A binder for this PhoU domain-containing protein from Eubacteriales has to cover a long, mostly helical surface on which methionines and aromatic rings lie among charged side chains. The chemical problem is to bury the greasy parts without stranding a charge or setting like charges side by side. The starting design is a 65-residue minibinder with two helices joined by a loop. All structures and binding outcomes here come from calculation, not experiment.

Target sequence: MYDIRDVLSKGIEVAKKKRAIYEKIKENSGDVRVRMMVQVMIIAVDTDIKHYQNMIANITDEMAEAIDFGTYDKISSLVNQFSRLFTAPQIRDRKILLDYAIEIEKSIYALLVDIKGRLVTSELITSSISYYVLIEMIETKQAFITELEAFKQIQNTT

Starting binder: MRASLADDVRELIRLIRPADNRPDPGPDDRAEFEDRLPKAEDRIIRRRRERTNASLDRFRRRRRR

Computed backbone of the complex, before any changes:
């Protein structure tokens, strides 16, 4: 039996892979500004992981809707394919790091939108906890991207 | 009036904006960063947990009726 807690677990797997990439970027950089920015990105990832863990711990079997096995299998396959594309880029300054961070967050945002589309089309579930969780994840990524892009504009004008 | 996800993200991003345009952060800047980062993390975790708990309570009550 699958439900939104299994999707949250996949979200944790993605977040952990992203965290590992940022740790490698930090290890390979001698630039203090890059290292400090990467540390903020790691904290952002850690707050997401803690949040997903909290939701898994507090969503009960009675609250969660069952996800069709075929639907979950497709979602799991998408997440696994996405995760295999993660690579640690060569990062020489904060500008390149920021561009990378925006690109990876946009890719995760697109993945979440795809997952939501697969789950919503099977039933009208807008009042469901599965819909709530997915919308919250999507809005969090959207807010993060917006703030990173705003920060990029400020850096470009200095 | 409502707390927003944007405020949490902005608090984190604010930590990476040096106060001046010096090429490298000095030891005092790095020490301040190391002090402020875990405090911001704790506040964000707490706020997200509070919002989540409130939302989950609504699903529990609605489910029972």

The binder's first helix lies against target Val40, Phe144, Glu147 and Phe151. Its loop passes target Arg33, and its second helix runs along target Ile43 and His51 toward Tyr132. Every mutation below is in the binder.

The first design combines Arg48→Lys and Ser55→Val in the second helix with Arg65→Leu at the tail, and is predicted to stabilize the complex. Lys48 stays against target His51 but gives up the arginine's salt bridges to Asp48 and Glu136. Val55 trades a hydrogen bond to target Tyr132 for packing against that ring and Glu136, while position 65 has no lasting contact either way. Better burial by valine could explain the gain, though nothing isolates it. All three are carried forward into the best design so far.

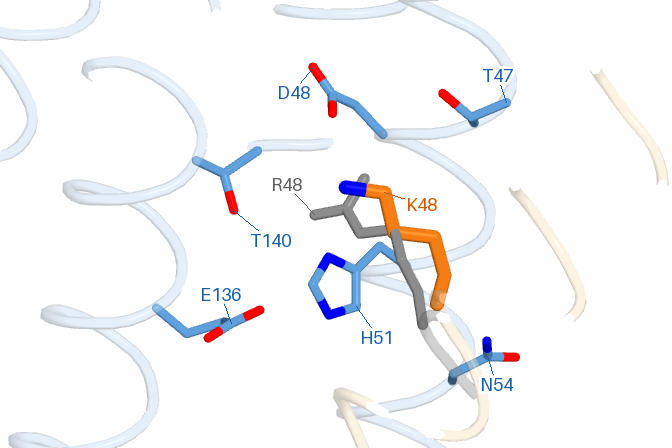
Arg48→Lys beside target Asp48, His51 and Glu136, with the old side chain gray, the new one orange and target residues blue. The close-ups each come from a single predicted structure, whose polar contacts are dashed; some don't hold up in repeat predictions, and the text doesn't count them.

Next come Ile16→Val in the first helix, Pro23→Val in the loop and Arg58→Ala in the second helix, with a neutral predicted effect. The shorter Val16 keeps target Met36 but loses Met37 and Phe151. Val23 drops a backbone hydrogen bond to target Arg33, and Ala58 still reaches target Tyr132. These losses appear tolerable, but without a gain the mutations are set aside.

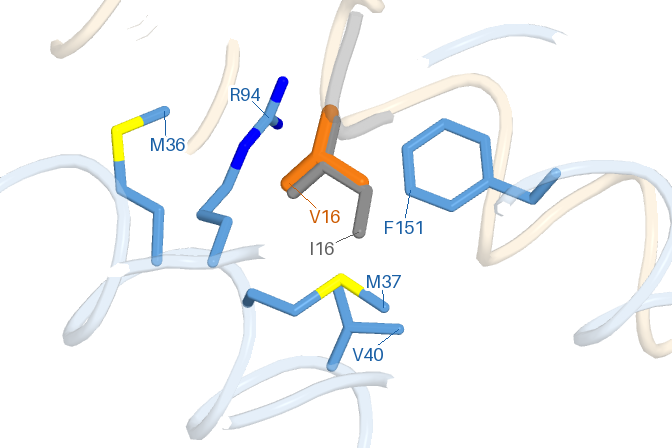
Ile16→Val near target Met36, Met37 and Phe151.

Asp20→Asn, Ile44→Tyr and Leu56→Gly together are expected to hurt badly. Asn20, at the end of the first helix, gains hydrogen bonds to target Arg94 and Gln155, and Tyr44 adds target Ala44 to its contact with Thr47. Gly56, however, abandons target Asn58 and Met63. Glycine both removes packing and tends to loosen a helix, so it is a plausible cause, although the other two cannot be cleared.

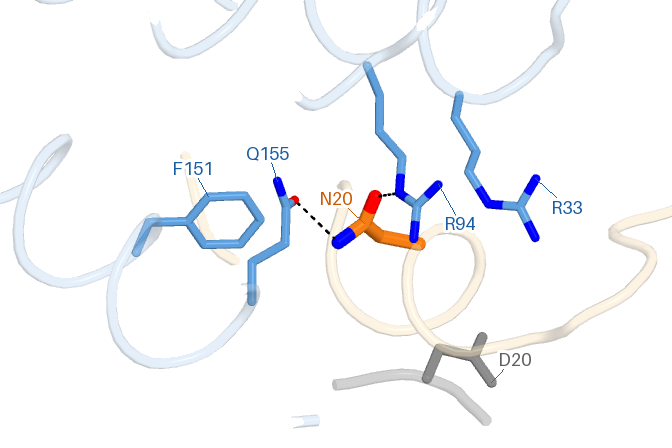
Asp20→Asn near target Arg94, Phe151 and Gln155, with the old binder overlaid on the new pose.

With Val9→Ala, Leu37→Ala and Leu56→Ile, predicted stability is essentially unchanged. Ala9 in the first helix still meets target Phe144 and Glu147, while Ala37 in the second loses target Gln39 and only brushes Ile43. Ile56 preserves the leucine's contacts with target Asn58 and Met63, suggesting that either aliphatic shape serves there.

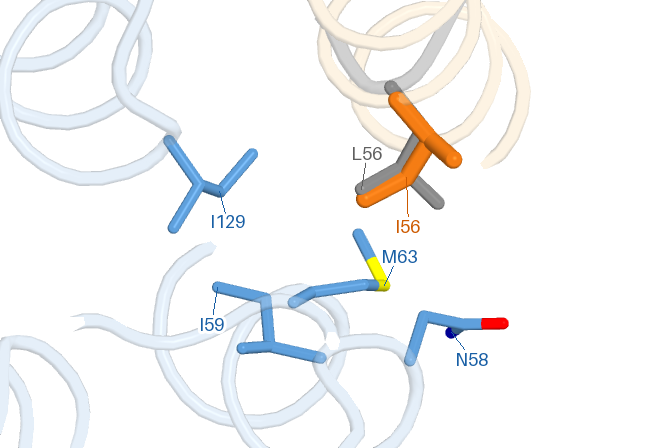
Leu56→Ile beside target Asn58 and Met63.

Pro25→Arg, Glu41→Phe and Lys48→Glu are predicted to destabilize the complex severely. The loop proline sits against target Val32, Arg33 and Met36, and arginine holds none of them. Phe41 removes a charge clash with target Asp46, which ought to be welcome. Glu48 hydrogen-bonds to target His51 but brings an acid near Asp48. The lost proline packing, the new repulsion or both may be responsible.

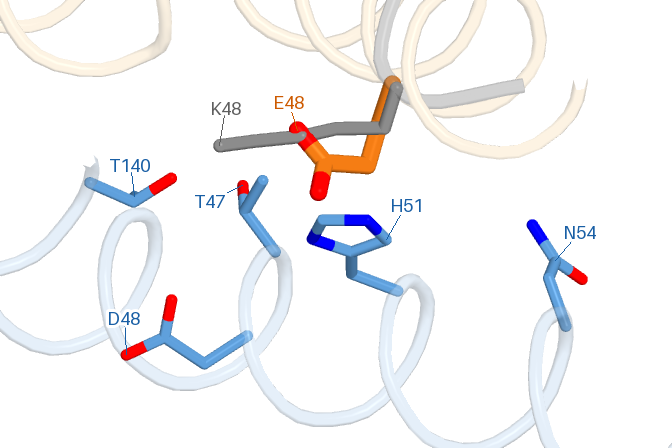
Lys48→Glu among target Thr47, Asp48 and His51.

The combination of Ala6→His, Ile13→Leu and Arg63→Leu is expected neither to help nor to hurt. In the first helix, His6 extends from target Glu147 onto Ala143 and Phe144, while Leu13 keeps target Phe151 and exchanges Glu147 and Leu148 for Val40. Position 63 remains at the fringe. Packing seems to be redistributed rather than improved.

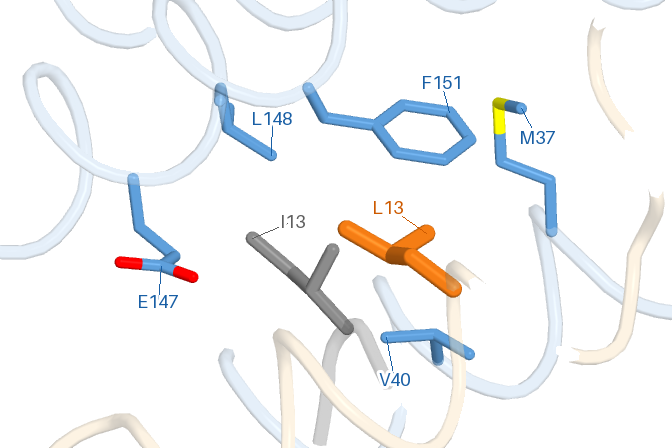
Ile13→Leu among target Val40, Glu147, Leu148 and Phe151.

For Leu37→Ala, Arg58→Ala and Phe59→Tyr, all in the second helix, the predicted effect is again neutral. The alanines behave as before. Tyr59 loses target Ser127 but keeps the phenylalanine's place against Met63, Ser128, Ile129 and Tyr132, and its hydroxyl brings no evident benefit.

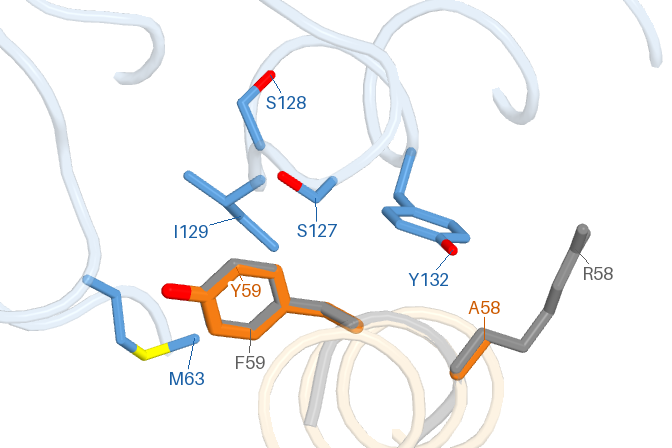
Phe59→Tyr and Arg58→Ala near target Met63, Ile129 and Tyr132.

Pro18→Glu, Ile45→Asp and Phe59→Arg leave the complex about as stable in the prediction. Late in the first helix, Glu18 loses the proline's contact with target Ile154 and its backbone hydrogen bond to Arg94. Asp45 forms a salt bridge with target Lys50, while Arg59 retains only target Met63 and Ile129. The new ion pair may offset the losses, or none of these contacts may count for much.

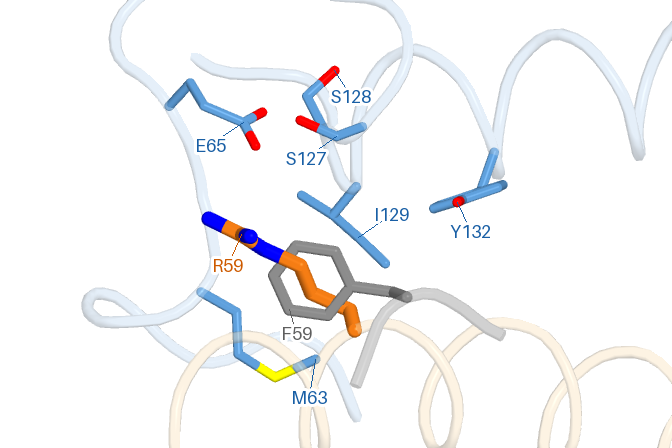
Phe59→Arg near target Met63, Ile129 and Tyr132.

A design with Asp20→Phe, Thr52→Val and Arg58→Ala has a positive predicted effect. Where aspartate only grazes target Arg33, Phe20 settles among Met37, Arg94, Lys95, Leu98, Phe151 and Gln155. A ring suits this pocket, since the arginine and lysine stems add to its nonpolar lining. Val52 in the second helix keeps target Asn54 and Met55 and adds Asn58, and Ala58 remains against target Tyr132. Filling the pocket is the likeliest source of the gain, though valine may share in it. All three are kept, making this the best design so far.

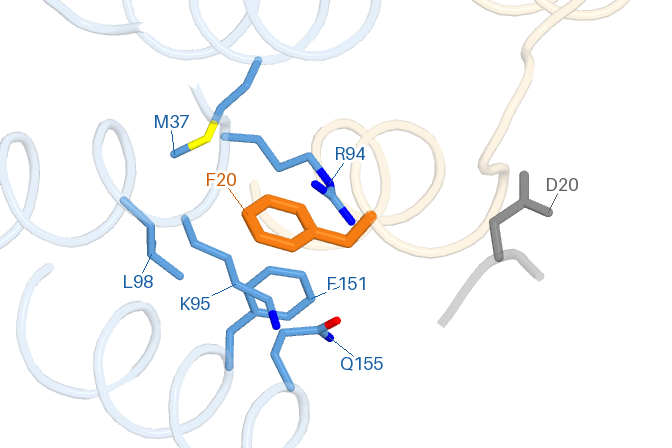
Asp20→Phe among target Met37, Arg94, Leu98 and Phe151, with the old binder overlaid on the new pose.

On that background, Val9→Ala, Arg17→Glu and Ile44→Val make no real predicted difference. Ala9 loses target Ala143, and Val44 still touches target Thr47. Glu17 in the first helix lies against target Phe151 just as arginine does, so that contact probably depends on the side chain's stem more than its charge.

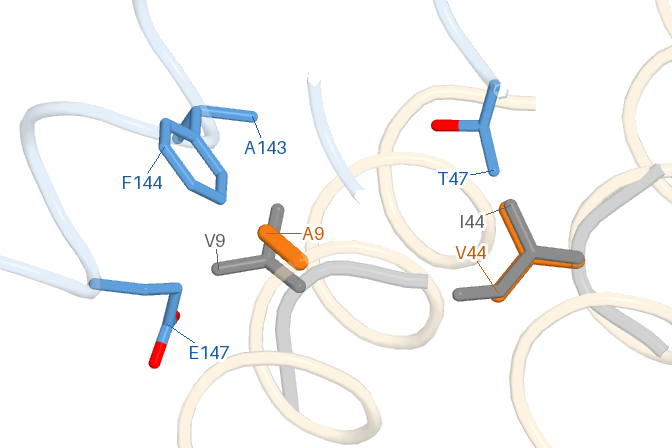
Val9→Ala and Ile44→Val with target Thr47, Ala143, Phe144 and Glu147.

Leu5→Ile, Arg49→Glu and Phe59→Asp are expected to leave stability about where it is. Ile5, early in the first helix, keeps target Glu139 but loses Thr140 and Ala143, and position 49 only skims target Asn54 with either charge. Asp59 gives up nearly the whole patch around target Ile129 and Tyr132. The contacts do not explain why so large a loss costs so little.

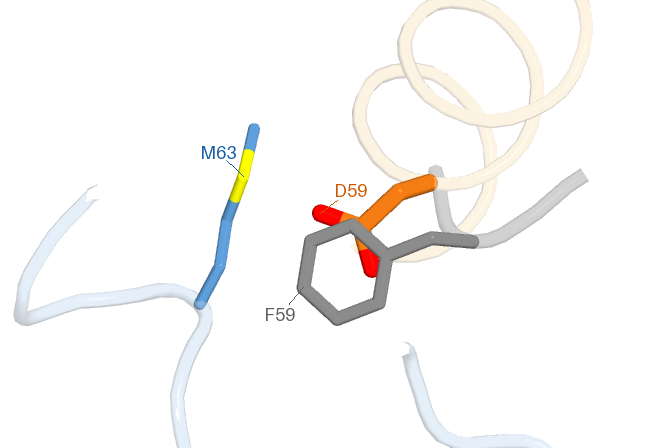
Phe59→Asp near target Met63, with the old binder overlaid on the new pose.

The predicted effect of Arg22→Ser, Ala58→Ser and Arg63→Gly is negligible. Ser22 in the loop makes a backbone hydrogen bond to target Arg33, which the arginine hardly reaches. Ser58 leaves target Tyr132, and Gly63 sheds only glancing contacts. These positions look peripheral.

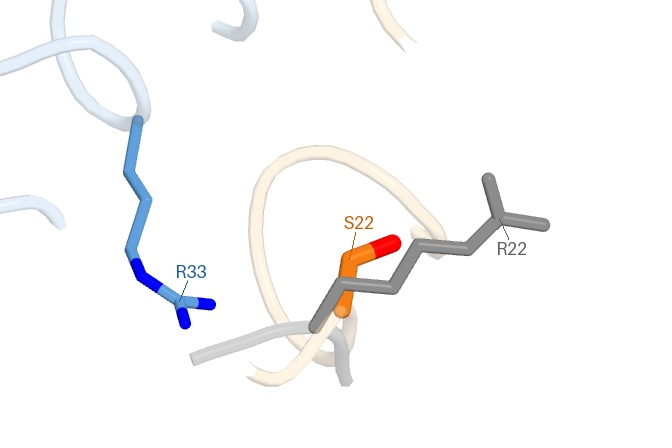
Arg22→Ser beside target Arg33.

Leu12→Ile, Leu15→Glu and Phe20→Trp, all in the first helix, have a strongly negative predicted effect. Ile12 keeps target Val40 and Ala44 but loses Phe144, and Glu15 replaces the leucine's hydrophobic contact with target Val40 by a charge that scarcely reaches it. Trp20 still occupies the pocket, losing target Lys95 but gaining a backbone hydrogen bond to Arg94. Poorer packing around Val40 and Phe144 is a reasonable explanation, though the larger ring may also fit less well.

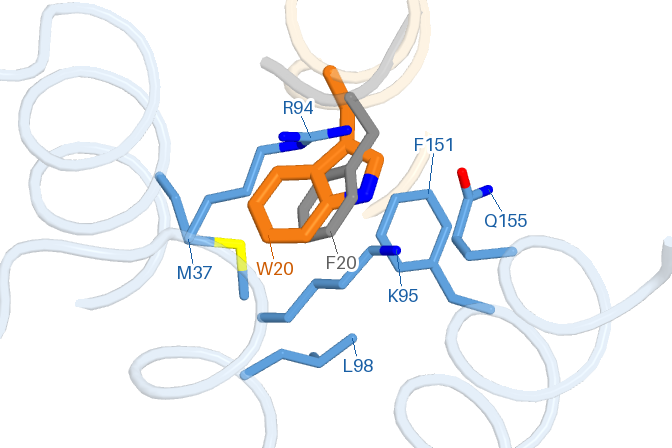
Phe20→Trp among target Met37, Arg94, Leu98 and Phe151.

Ile16→Val, Ala19→Gln and Lys48→Arg are predicted neither to stabilize nor to destabilize the complex. Val16 swaps target Phe151 for Met36, and nearby Gln19 moves from target Arg33 to Met36, losing a backbone hydrogen bond to Arg94. Arg48 recovers its salt bridge to target Asp48 and hydrogen-bonds to His51. Either basic residue seems acceptable, which argues against lysine alone explaining the first design's gain.

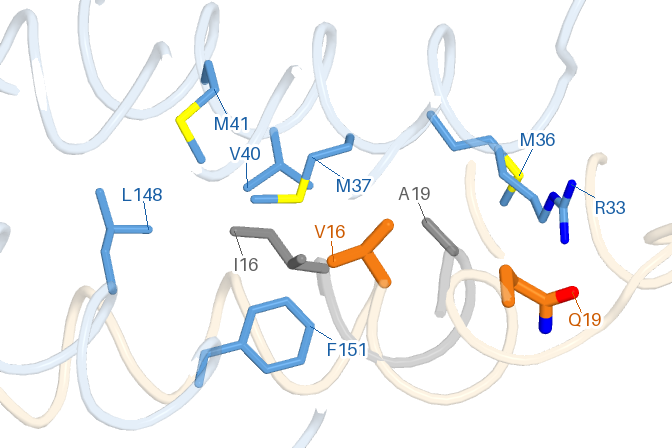
Ile16→Val and Ala19→Gln near target Arg33, Met36, Met37 and Phe151.

Pro18→Glu, Phe20→Asn and Arg51→Gln are expected to hurt. Position 18 has little contact to lose here. Asn20 hydrogen-bonds to target Arg94 and still touches Met37 and Phe151, but vacates Lys95, Leu98 and Gln155. Gln51 in the second helix forfeits a salt bridge to target Glu136. Hydrogen bonds may be a poor substitute for the buried ring, though the lost ion pair could contribute.

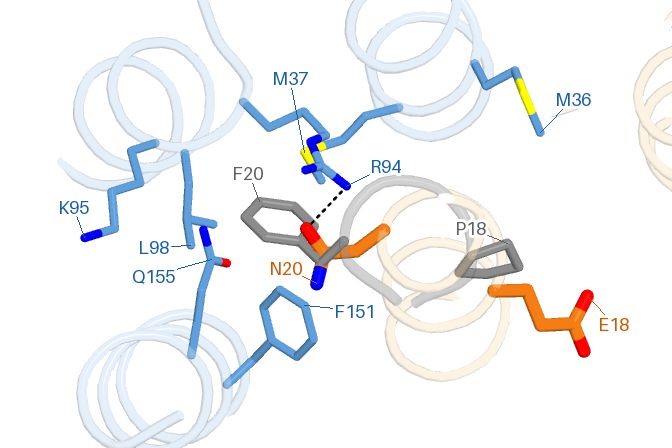
Phe20→Asn and Pro18→Glu near target Met37, Arg94, Leu98 and Phe151.

With Arg51→Gln, Ala58→Ile and Arg62→Ser in the second helix, the predicted effect is neutral. Gln51 again lacks the salt bridge, now resting against target His51 and Glu136. Ile58 and Ser62 both touch target Tyr132, but serine loses Ser127 and the hydrogen bond to Thr126. That Gln51 is tolerated here, as Glu18 is earlier, points to Phe20→Asn as the main cost in the preceding design.

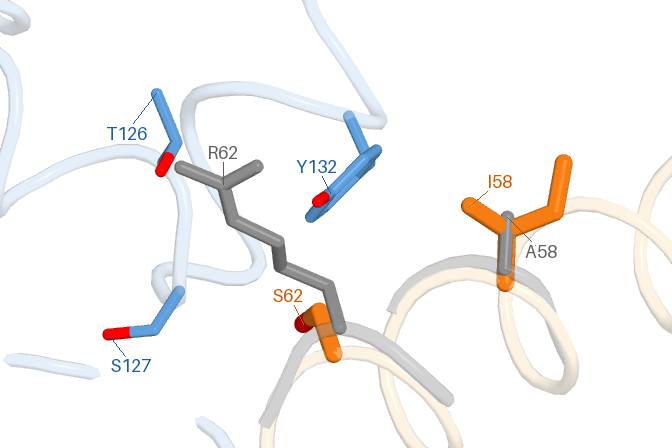
Arg62→Ser and Ala58→Ile near target Thr126, Ser127 and Tyr132.

The best design overall carries Asp20→Phe, Arg48→Lys, Thr52→Val, Ser55→Val, Arg58→Ala and Arg65→Leu. It is predicted to form a more stable complex than the start, and its interface is modelled with confidence.

Final binder: MRASLADDVRELIRLIRPAFNRPDPGPDDRAEFEDRLPKAEDRIIRRKRERVNAVLDAFRRRRRL

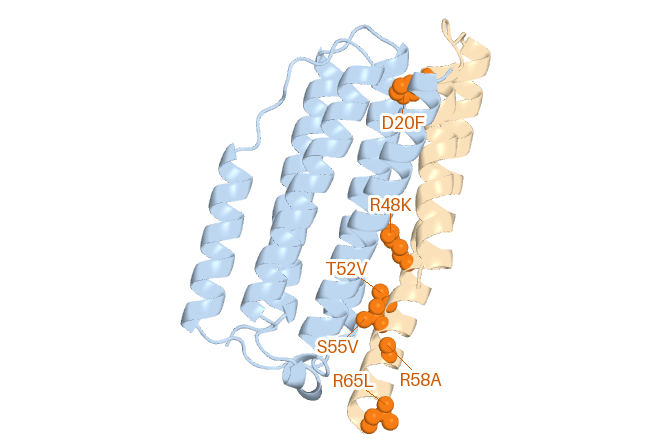
The whole final complex, with the target pale blue, the binder pale orange and the side chains that differ from the start as orange spheres.

Because the mutations come in groups, what this target wants remains an inference. The predictions favor phenylalanine at binder position 20, in the pocket lined by target Met37, Leu98 and Phe151, supported by aliphatic residues at 12, 13, 15 and 16 over target Val40, Phe144 and Phe151. They favor keeping binder Pro25 against target Val32 and Met36. Along the second helix they prefer lysine or arginine at 48, near target Asp48, valines at 52 and 55, and leucine or isoleucine at 56. Binder positions 58, 59, 62 and 63 are permissive, however well packed Phe59 looks.

The predictions discourage the combinations that put a small polar residue or tryptophan at 20, an acid at 15 or 48, arginine at 25 or glycine at 56. Overall they favor well-fitted nonpolar side chains, and added hydrogen bonds or salt bridges bring no clear predicted benefit.